The target is a non-specific lipid-transfer protein from flowering plants (Mesangiospermae).

Target sequence: MARSAALFAILFAFAWSAAPYAEGAITCGAVDSKIGPCVSYVMGKGPLPAGCCSGIRSLNSMAKSTPDRQQACNCLKSAAAKLPGLKVPLAAGLPGKCGVSLPYSISTSINCATVH

Starting minibinder sequence: SDEEIEEEVEEFMLEIEDIMVAGFRRQAFRSNAEDARGFALFSIHVFEVPLGDEIEEATDDPALRRRLRRRARRVVREFRRRLARIIDEVARR

This is the structural model for those sequences.
């Protein structure tokens, strides 16, 4: 019954992640809905679903300007922070596995101001 | 016993559900209904991970795992309903 560290990390991340936010055409709700299907894969808990890659392709096509790409980056960073058991290599490899070129990495440590 | 394992796992599932609902509510009320709907979809995928992990950790018995997965699906449906109610509350503000 004692998976306390992973559980607490998930709970803390979820309880702590109340960041309000809304500028530009990209909203974090839209980003969240697109990447939700990727969660089990990047946590190392399941295969890569087709919905994950289609979501990433949709996200890539939505981000048309530098501000949009920076906003998407911030939203991805926030989402990744809610996944403390995230397997960084799996997340970083997603664009390649899905055949998508993204101008930013999926991680908790990226500086989104550097995304262009 | 199998029954004790089922009760312990369900108690764990419901505890996680309550914590995640509270966190979702706080974020949803700081945004809007459309944004909260996207976050809810994400939250459901996140919620399923610890439920699956707990089931595998609780037992190696395939029959018991199947029963626990059925119970988890019911808990996930409840979670989804609770998030939907919160979204409706946000939309009416």
């Amino acid at each position: 019954m004692a998976r306390s560290a992973a559980l607490f990390a998930i709970l803390f991340a979820f309880a702590w992640s109340a960041a309000p936010y809304a500028e530009g055409a990209i909203t974090c709700g839209a980003v969240d809905s697109k990447i939700g299907p990727c969660v089990s894969y990047v946590m190392g808990k399941g295969p890569l679903p087709a919905g994950c890659c289609s979501g990433i392709r949709s996200l890539n096509s939505m981000a048309k300007s530098t501000p949009d790409r920076q906003q998407a980056c911030n939203c991805l960073k926030s989402a990744a922070a809610k996944l403390p058991g995230l397997k960084v290599p799996l997340a970083a490899g997603l664009p390649g596995k899905c055949g998508v070129s993204l101008p930013y990495s999926i991680s908790t440590s990226i500086n989104c101001a550097t995304v262009h | 016993s199998d029954e004790e394992i089922e009760e312990e796992v369900e108690e764990f599932m419901l505890e996680i559900e309550d914590i995640m609902v509270a966190g979702f509510r706080r974020q949803a009320f700081r945004s809007n209904a459309e944004d909260a709907r996207g976050f809810a979809l994400f939250s459901i995928h996140v919620f399923e991970v610890p439920l699956g992990d707990e089931i595998e950790e609780a037992t190696d018995d395939p029959a018991l795992r199947r029963r626990l997965r059925r119970r988890a699906r019911r808990v996930v449906r409840e979670f989804r309903r609770r998030l939907a109610r919160i979204i409706d509350e946000v939309a009416r503000r």

All structures and effects described here come from a structural model, so they are plausible predictions that no measurement has verified.

The first mutant, Phe12→Leu/Asp35→Leu in the binder, is expected to reduce affinity sharply. In the starting design, Phe12 on the binder's first helix only grazes target Leu7. Asp35, on the second helix, rests against target Gly29 and hydrogen-bonds both to its backbone and to target Thr27. The mutant cannot be placed reliably on the target, so it has no new contacts to inspect. A leucine side chain forms no hydrogen bonds, which makes position 35 the likelier cause, although the pair does not separate the two. The starting design remains the running best.

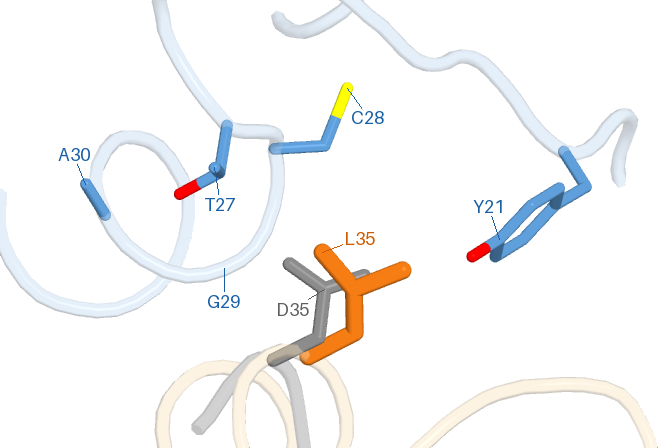
Asp35→Leu near target Thr27, Cys28 and Gly29, with the old side chain in gray, the new one in orange and the target's residues in blue. Here and below, any dashes link polar atoms that lie close in one sampled model; the text counts only contacts that most of the models share.

With Ile16→Phe/Gln27→Glu, both on the first helix, predicted binding is far weaker. Before the change, binder Ile16 lies against target Leu7, while Gln27 brushes target Ser17, Ala18 and Lys82. Again the model finds no dependable arrangement of the complex. An aromatic ring may fit poorly where a branched aliphatic side chain sat, and glutamate brings a new charge to the edge of the interface, but neither substitution can be blamed individually.

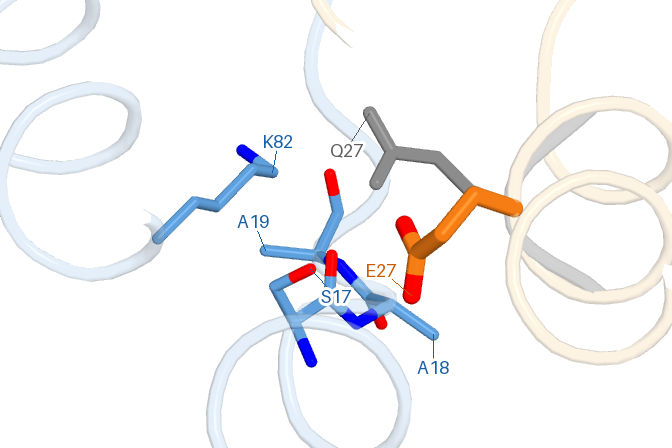
Gln27→Glu, with the mutant laid onto the earlier design's pose, beside target Ser17, Ala18 and Lys82.

Gln27→Glu/His45→Arg is expected to be a much weaker binder than the starting design. His45, on the binder's second helix, lies over Gly36, Pro37 and Val39 of a target helix. This mutant also lacks a trustworthy binding mode. That shallow, uncharged surface plausibly suits a compact ring better than a long, charged arginine. Because the mutant shares Glu27 with the previous one, however, the glutamate remains a possible cause too.

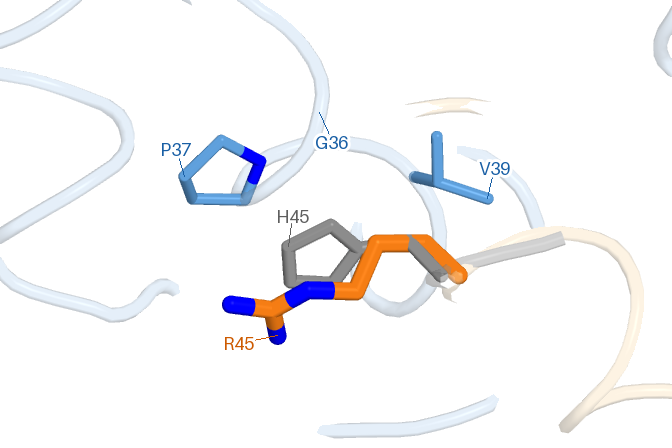
His45→Arg next to target Gly36, Pro37 and Val39.

The single substitution Asp35→Met is expected to reduce affinity greatly. It removes the carboxylate that hydrogen-bonds to target Thr27 and the Gly29 backbone, and the model can no longer settle on a complex. Methionine is flexible and hydrophobic, but a poor substitute for those polar interactions. Together with the earlier leucine mutant, this suggests that the site needs a hydrogen-bonding partner and that nonpolar bulk will not do.

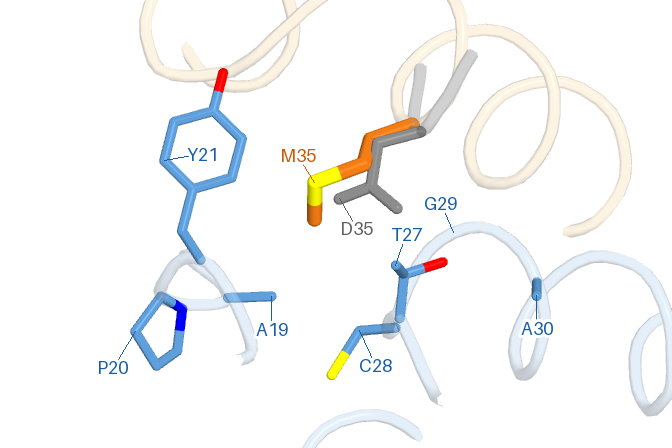
Asp35→Met among target Tyr21, Thr27, Cys28 and Gly29.

For Leu41→Phe/Val46→Ile, both on the second helix, predicted binding is weaker. Binder Leu41 only skims target Ser33, whereas the phenylalanine covers Ser33, Gly36 and Pro37. Ile46 keeps the valine's contacts with target Val39 and Leu83 and also reaches the target's Phe8 and Phe12. But the binder moves: its Phe39 leaves target Lys82 for Cys28, Gly29 and Asp32, and its Phe42 loses target Leu83. The larger side chains may gain their contacts at the expense of the fit nearby, and neither is kept.

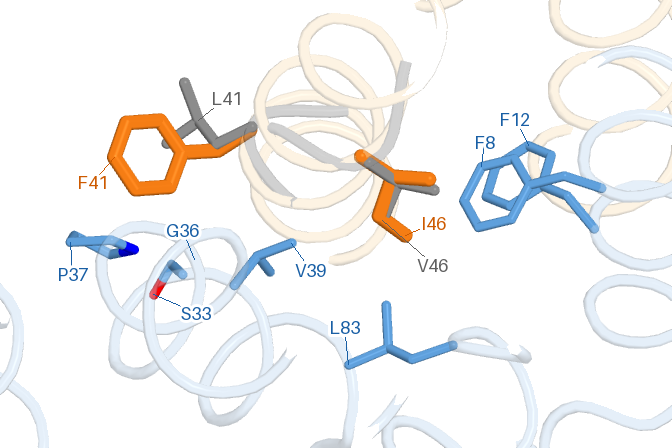
Val46→Ile and Leu41→Phe with target Phe8, Phe12, Ser33, Gly36, Pro37, Val39 and Leu83.

Gly23→Trp/His45→Tyr is expected to be a weaker binder. Gly23, on the binder's first helix, is only marginally in touch with target Phe14, and the tryptophan lies against target Trp16 and Ser17. Tyr45 covers the same target residues as the histidine: Gly36, Pro37 and Val39. As the binder repositions, its Phe12 meets target Ala5 and its Val46 meets target Phe12. Meanwhile binder Phe39 parts from target Lys82, and the salt bridge from binder Glu54 to target Arg3 breaks. The added bulk may force this unfavorable trade, and the starting design is still the running best.

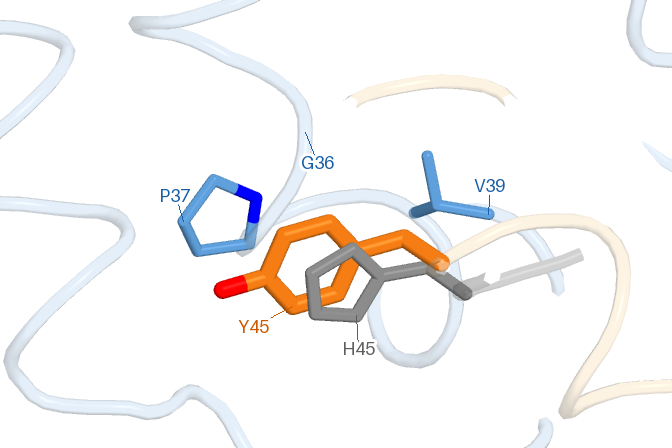
His45→Tyr over target Gly36, Pro37 and Val39.

Pro50→Leu/Arg93→Gln is expected to enhance affinity. Pro50, in the binder's second helix, has no lasting contact with the target, but leucine reaches target Ile10 and Pro84. The first helix also engages more closely, with binder Glu15 meeting target Leu7 and binder Ile16 and Ile19 meeting target Ile10, although binder Val46 lets go of target Leu83. Residue 93, at the binder's C-terminus, makes no steady contact in either form. Leucine is therefore the likelier contributor, since it adds a hydrophobic contact and restores a backbone NH that proline denies the helix. Both substitutions pass into the new running best.

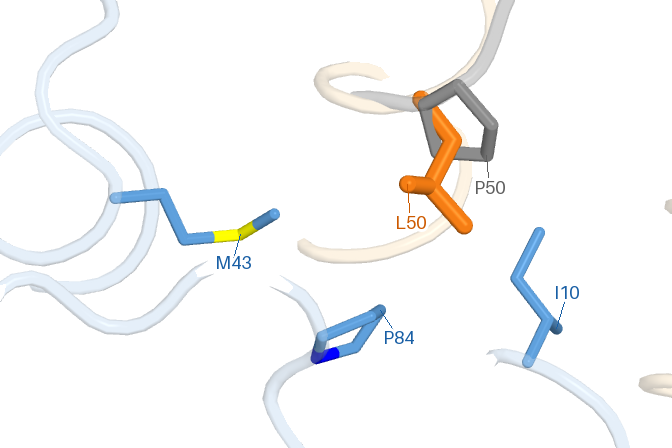
Pro50→Leu near target Ile10, Met43 and Pro84.

Predicted binding is stronger with Phe12→Glu. In the running best, binder Phe12 sits against target Arg3 and Leu7, whereas the glutamate holds no persistent contact. The binder resettles, bringing its Phe39 onto target Cys28, Gly29 and Asp32 and giving up the contacts that Glu15, Ile16 and Ile19 had just gained. Removing the ring may allow a better overall seating, but the contacts do not fully explain the gain: the same Phe39 contacts appeared in the Leu41→Phe/Val46→Ile mutant without a net benefit. Glu12 joins the running best.

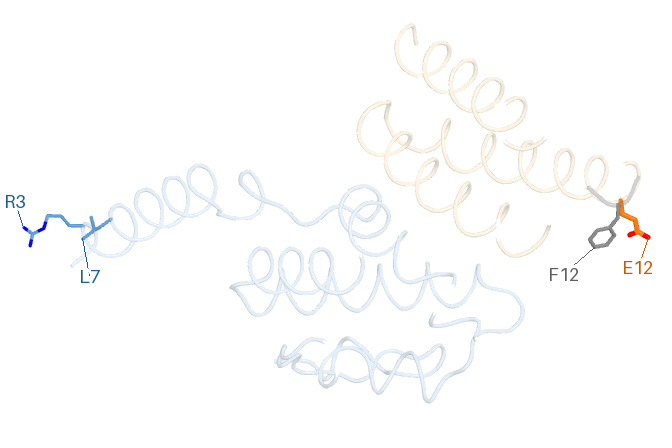
Phe12→Glu beside target Arg3 and Leu7.

Glu17→Met/Ala22→Glu, on the first helix, is expected to reduce affinity. Neither binder position engages the target consistently, before or after substitution. The binder's placement changes, but no particular contact accounts for the loss, and the mutant is set aside.

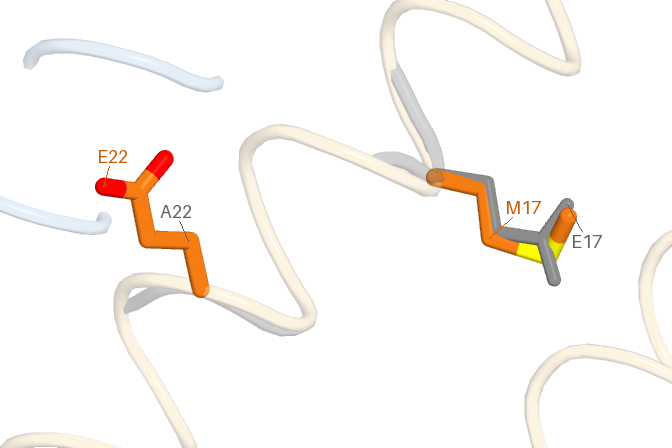
Ala22→Glu and Glu17→Met, with the old binder laid onto the new pose and no target residue close enough to be drawn.

Asp35→Asn/Phe42→Leu is expected to be a far weaker binder. Asn35 stays against target Gly29, but hydrogen-bonds to that residue's backbone, while the aspartate in the running best bonds to target Thr27. The larger change is on the next turns of the second helix. Binder Phe42 fills a pocket lined by target Asp32, Ile35, Val39, Ala79, Lys82 and Leu83, and of these leucine retains only Asp32. A new contact between binder Leu41 and target Ser33 does not make up the difference. An underfilled pocket is the probable cause, though the loss of charge at position 35 may contribute.

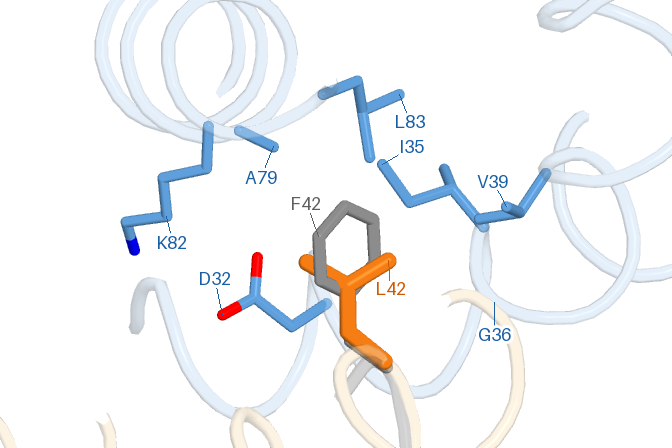
Phe42→Leu among target Asp32, Ile35, Val39, Ala79, Lys82 and Leu83.

Phe42→Tyr alone makes predicted binding much weaker. The tyrosine keeps most of the pocket contacts and adds a hydrogen bond to the backbone of target Ala79, but it loses target Lys82. The binder is displaced, so that its Leu41 meets target Ser33 and its Leu50 leaves target Pro84. The pocket appears closely matched to phenylalanine, with leucine too small and tyrosine too long or too polar. A new hydrogen bond need not repay the cost of burying a hydroxyl and disturbing the surrounding fit.

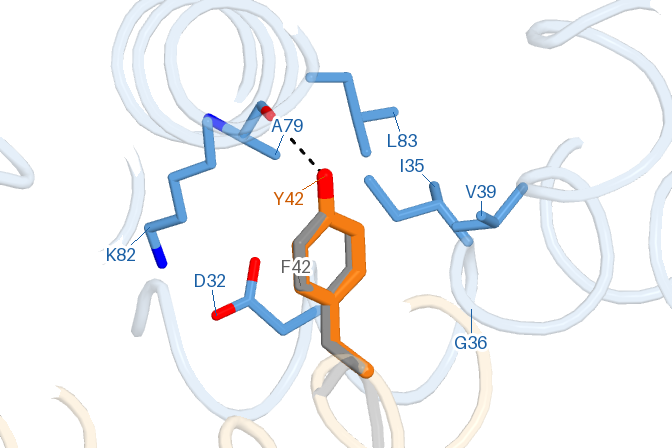
Phe42→Tyr, with the old binder laid onto the new pose, among target Asp32, Ile35, Val39, Ala79, Lys82 and Leu83.

Glu56→Asp/Glu78→Arg is expected to leave affinity essentially unchanged. These binder positions, on the second and third helices respectively, have no regular contact with the target in either version. That is consistent with tolerance even of a charge reversal. The running best stays as it is.

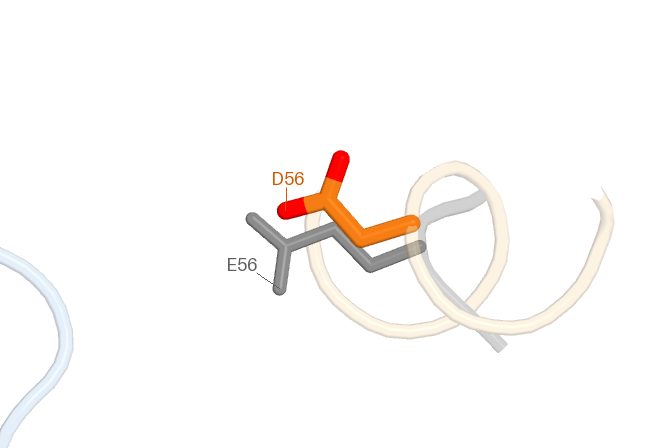
Glu56→Asp, with no target residue near enough to be drawn.

Gln27→Glu/Ser43→Ala is expected to be a stronger binder. Where binder Gln27 only brushes target Lys82, the glutamate lies against it and forms a salt bridge, at the price of approaching the like charge of target Asp32. Binder Ser43 touched target Phe14 in the starting design, but by now makes no stable contact, and neither does alanine, which may help through its preference for helices. The salt bridge is an attractive explanation, though the pair does not isolate it. Glu27 also appeared in two mutants with far weaker predicted binding, so either its partners caused those losses or its value depends on the intervening substitutions. Both changes are carried into the running best.

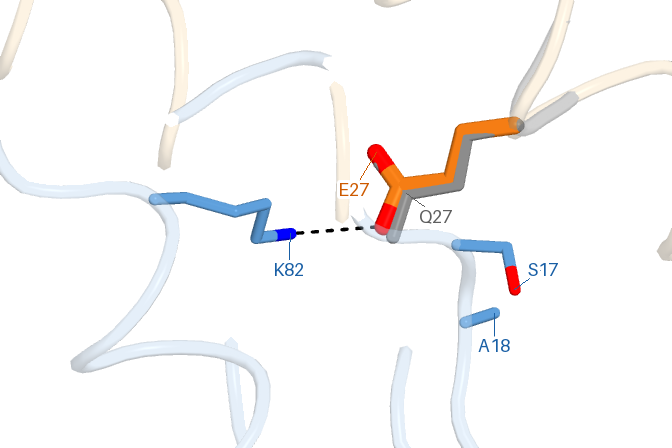
Gln27→Glu, with the old binder laid onto the new pose, near target Ser17, Ala18 and Lys82.

With Phe24→Ile/Phe39→Tyr, predicted binding becomes far weaker. Binder Phe24, on the first helix, has a faint contact with target Phe14 that isoleucine lacks. Binder Phe39, on the second, lies across target Cys28, Gly29 and Asp32, while tyrosine contacts target Lys82 instead. The binder shifts and its Glu27 moves away from target Asp32, but also loses the salt bridge to Lys82. The hydroxyl may prevent the ring from keeping its seat, although position 24 could share the blame.

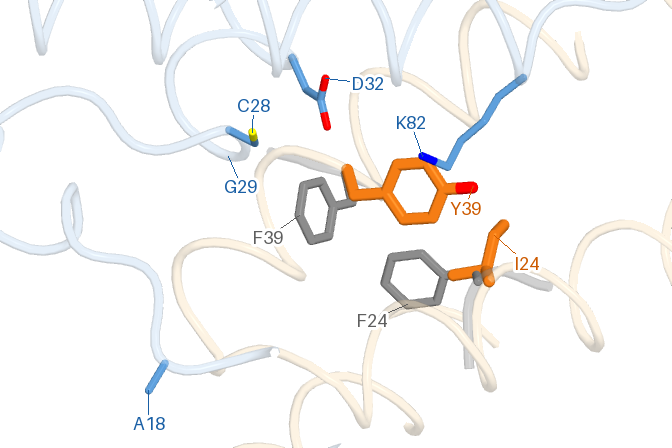
Phe39→Tyr and Phe24→Ile with target Ala18, Cys28, Gly29, Asp32 and Lys82.

Ile16→Val is expected to reduce affinity severely. In the current running best, binder Ile16 touches both Leu7 and Ile10 on the target's N-terminal helix. Valine, smaller by a single methylene group, maintains neither contact. The effect spreads, as binder Leu50 loses target Pro84 and binder Glu27 no longer nestles against target Lys82. Isoleucine's reach seems to help hold this part of the interface together. The earlier phenylalanine mutant, though not a clean test, gives no reason to think that simply going larger would help.

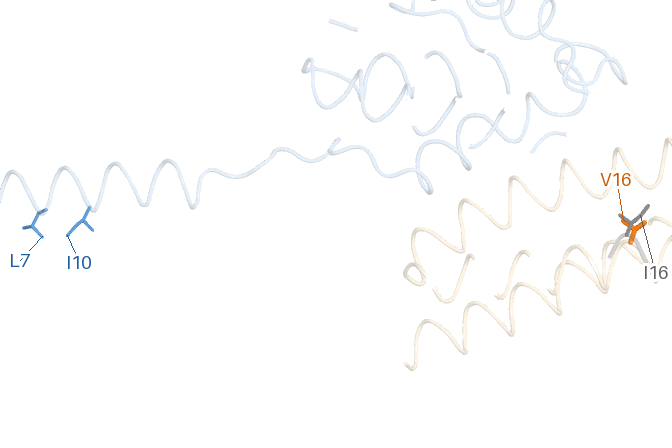
Ile16→Val facing target Leu7 and Ile10.

Predicted binding is about the same for Glu8→Asp/Arg26→Met, both on the first helix. Binder Glu8 just reaches target Met1 and binder Arg26 just reaches target Phe14, and neither replacement keeps its contact. Such glancing interactions apparently contribute little. The substitutions are not retained.

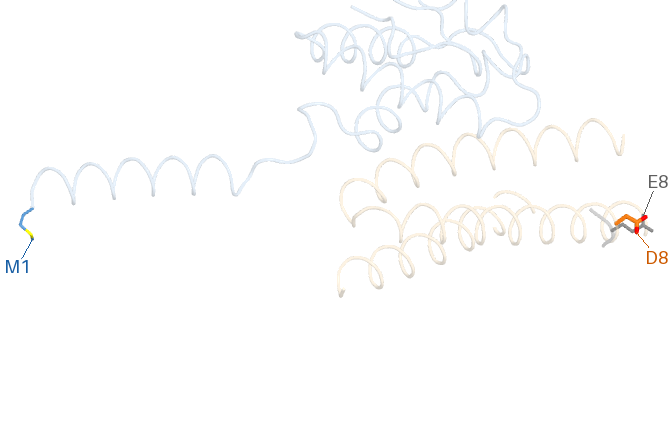
Glu8→Asp near target Met1.

Glu54→Lys/Ala58→Met, on the second helix, is not expected to change affinity appreciably. Binder Glu54 formed a salt bridge with target Arg3 in the starting design, but in the running best neither it nor Ala58 holds on to the target, and nor do their replacements. This probably explains why reversing the charge costs nothing evident. The running best is unchanged.

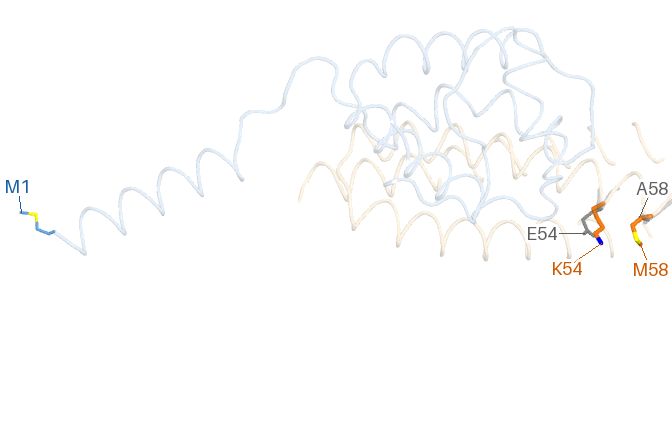
Glu54→Lys and Ala58→Met, shown with target Met1.

Glu8→Asp/Phe39→Leu is expected to be a weaker binder. Asp8 again gives up the slight contact with target Met1. Like the tyrosine before it, binder Leu39 leaves target Cys28, Gly29 and Asp32 for Lys82. The binder changes position, its Glu27 draws away from target Asp32 and loses the Lys82 salt bridge, and its Phe42 also loses touch with that lysine. Since Asp8 was tolerated in an earlier pair, leucine is the more likely cause. This patch seems to suit a flat, unsubstituted ring.

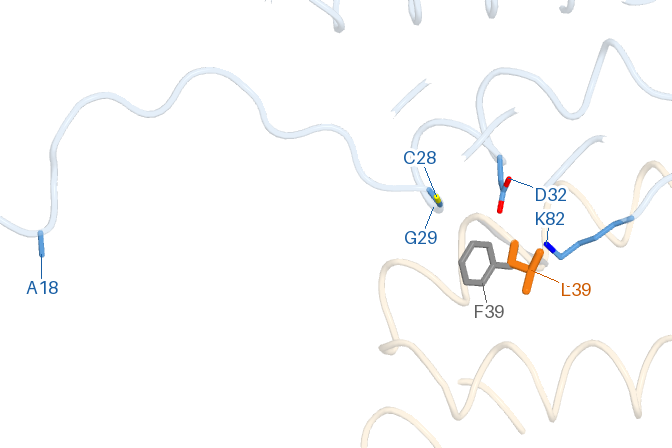
Phe39→Leu with target Ala18, Cys28, Gly29, Asp32 and Lys82.

The best design overall carries Phe12→Glu/Gln27→Glu/Ser43→Ala/Pro50→Leu/Arg93→Gln. Its predicted binding is much stronger than that of the starting design, and its interface is modelled with confidence.

Final sequence: SDEEIEEEVEEEMLEIEDIMVAGFRREAFRSNAEDARGFALFAIHVFEVLLGDEIEEATDDPALRRRLRRRARRVVREFRRRLARIIDEVARQ

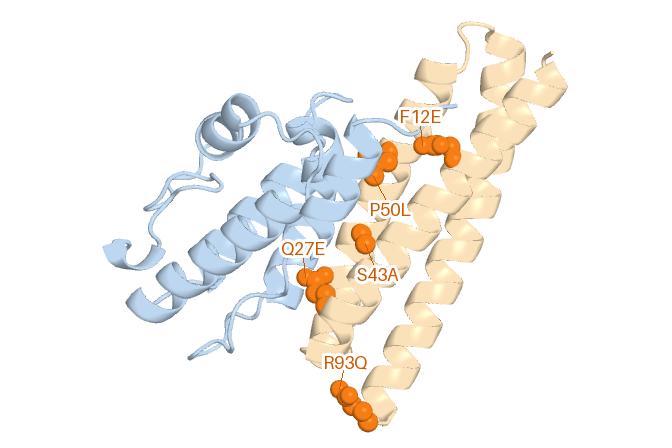
The whole final complex, with the target in pale blue, the binder in pale orange and the side chains that differ from the start as orange spheres.

Against this target, the predictions favor a closely fitted hydrophobic face on the binder's first two helices. Phenylalanine is preferred at binder position 42, in the pocket around target Ile35, Val39, Ala79 and Leu83, and probably also at 39, over target Cys28, Gly29 and Asp32. Isoleucine at 16 reaches target Leu7 and Ile10, and leucine at 50 spans target Ile10 and Pro84. Binder Ile19 and Met20 cover target Leu11 and Phe14, and Val49 meets target Ser40, Met43 and Lys45, though these positions were not varied. His45 and Val46 flank target Val39, and no mutant that enlarged either is predicted to bind more strongly.

Around this face, the predictions favor acidic side chains. Binder Asp35 hydrogen-bonds to target Thr27 and the Gly29 backbone, while binder Glu15, Glu27 and Asp53 form salt bridges with target Arg3, Lys82 and Lys45, respectively. At position 12, glutamate is preferred to phenylalanine even without a direct contact. The changes to avoid are a nonpolar residue at 35, a shorter side chain at 16, tyrosine or leucine in place of Phe42 or Phe39, and added bulk that gains local contacts while unseating the rest of the interface.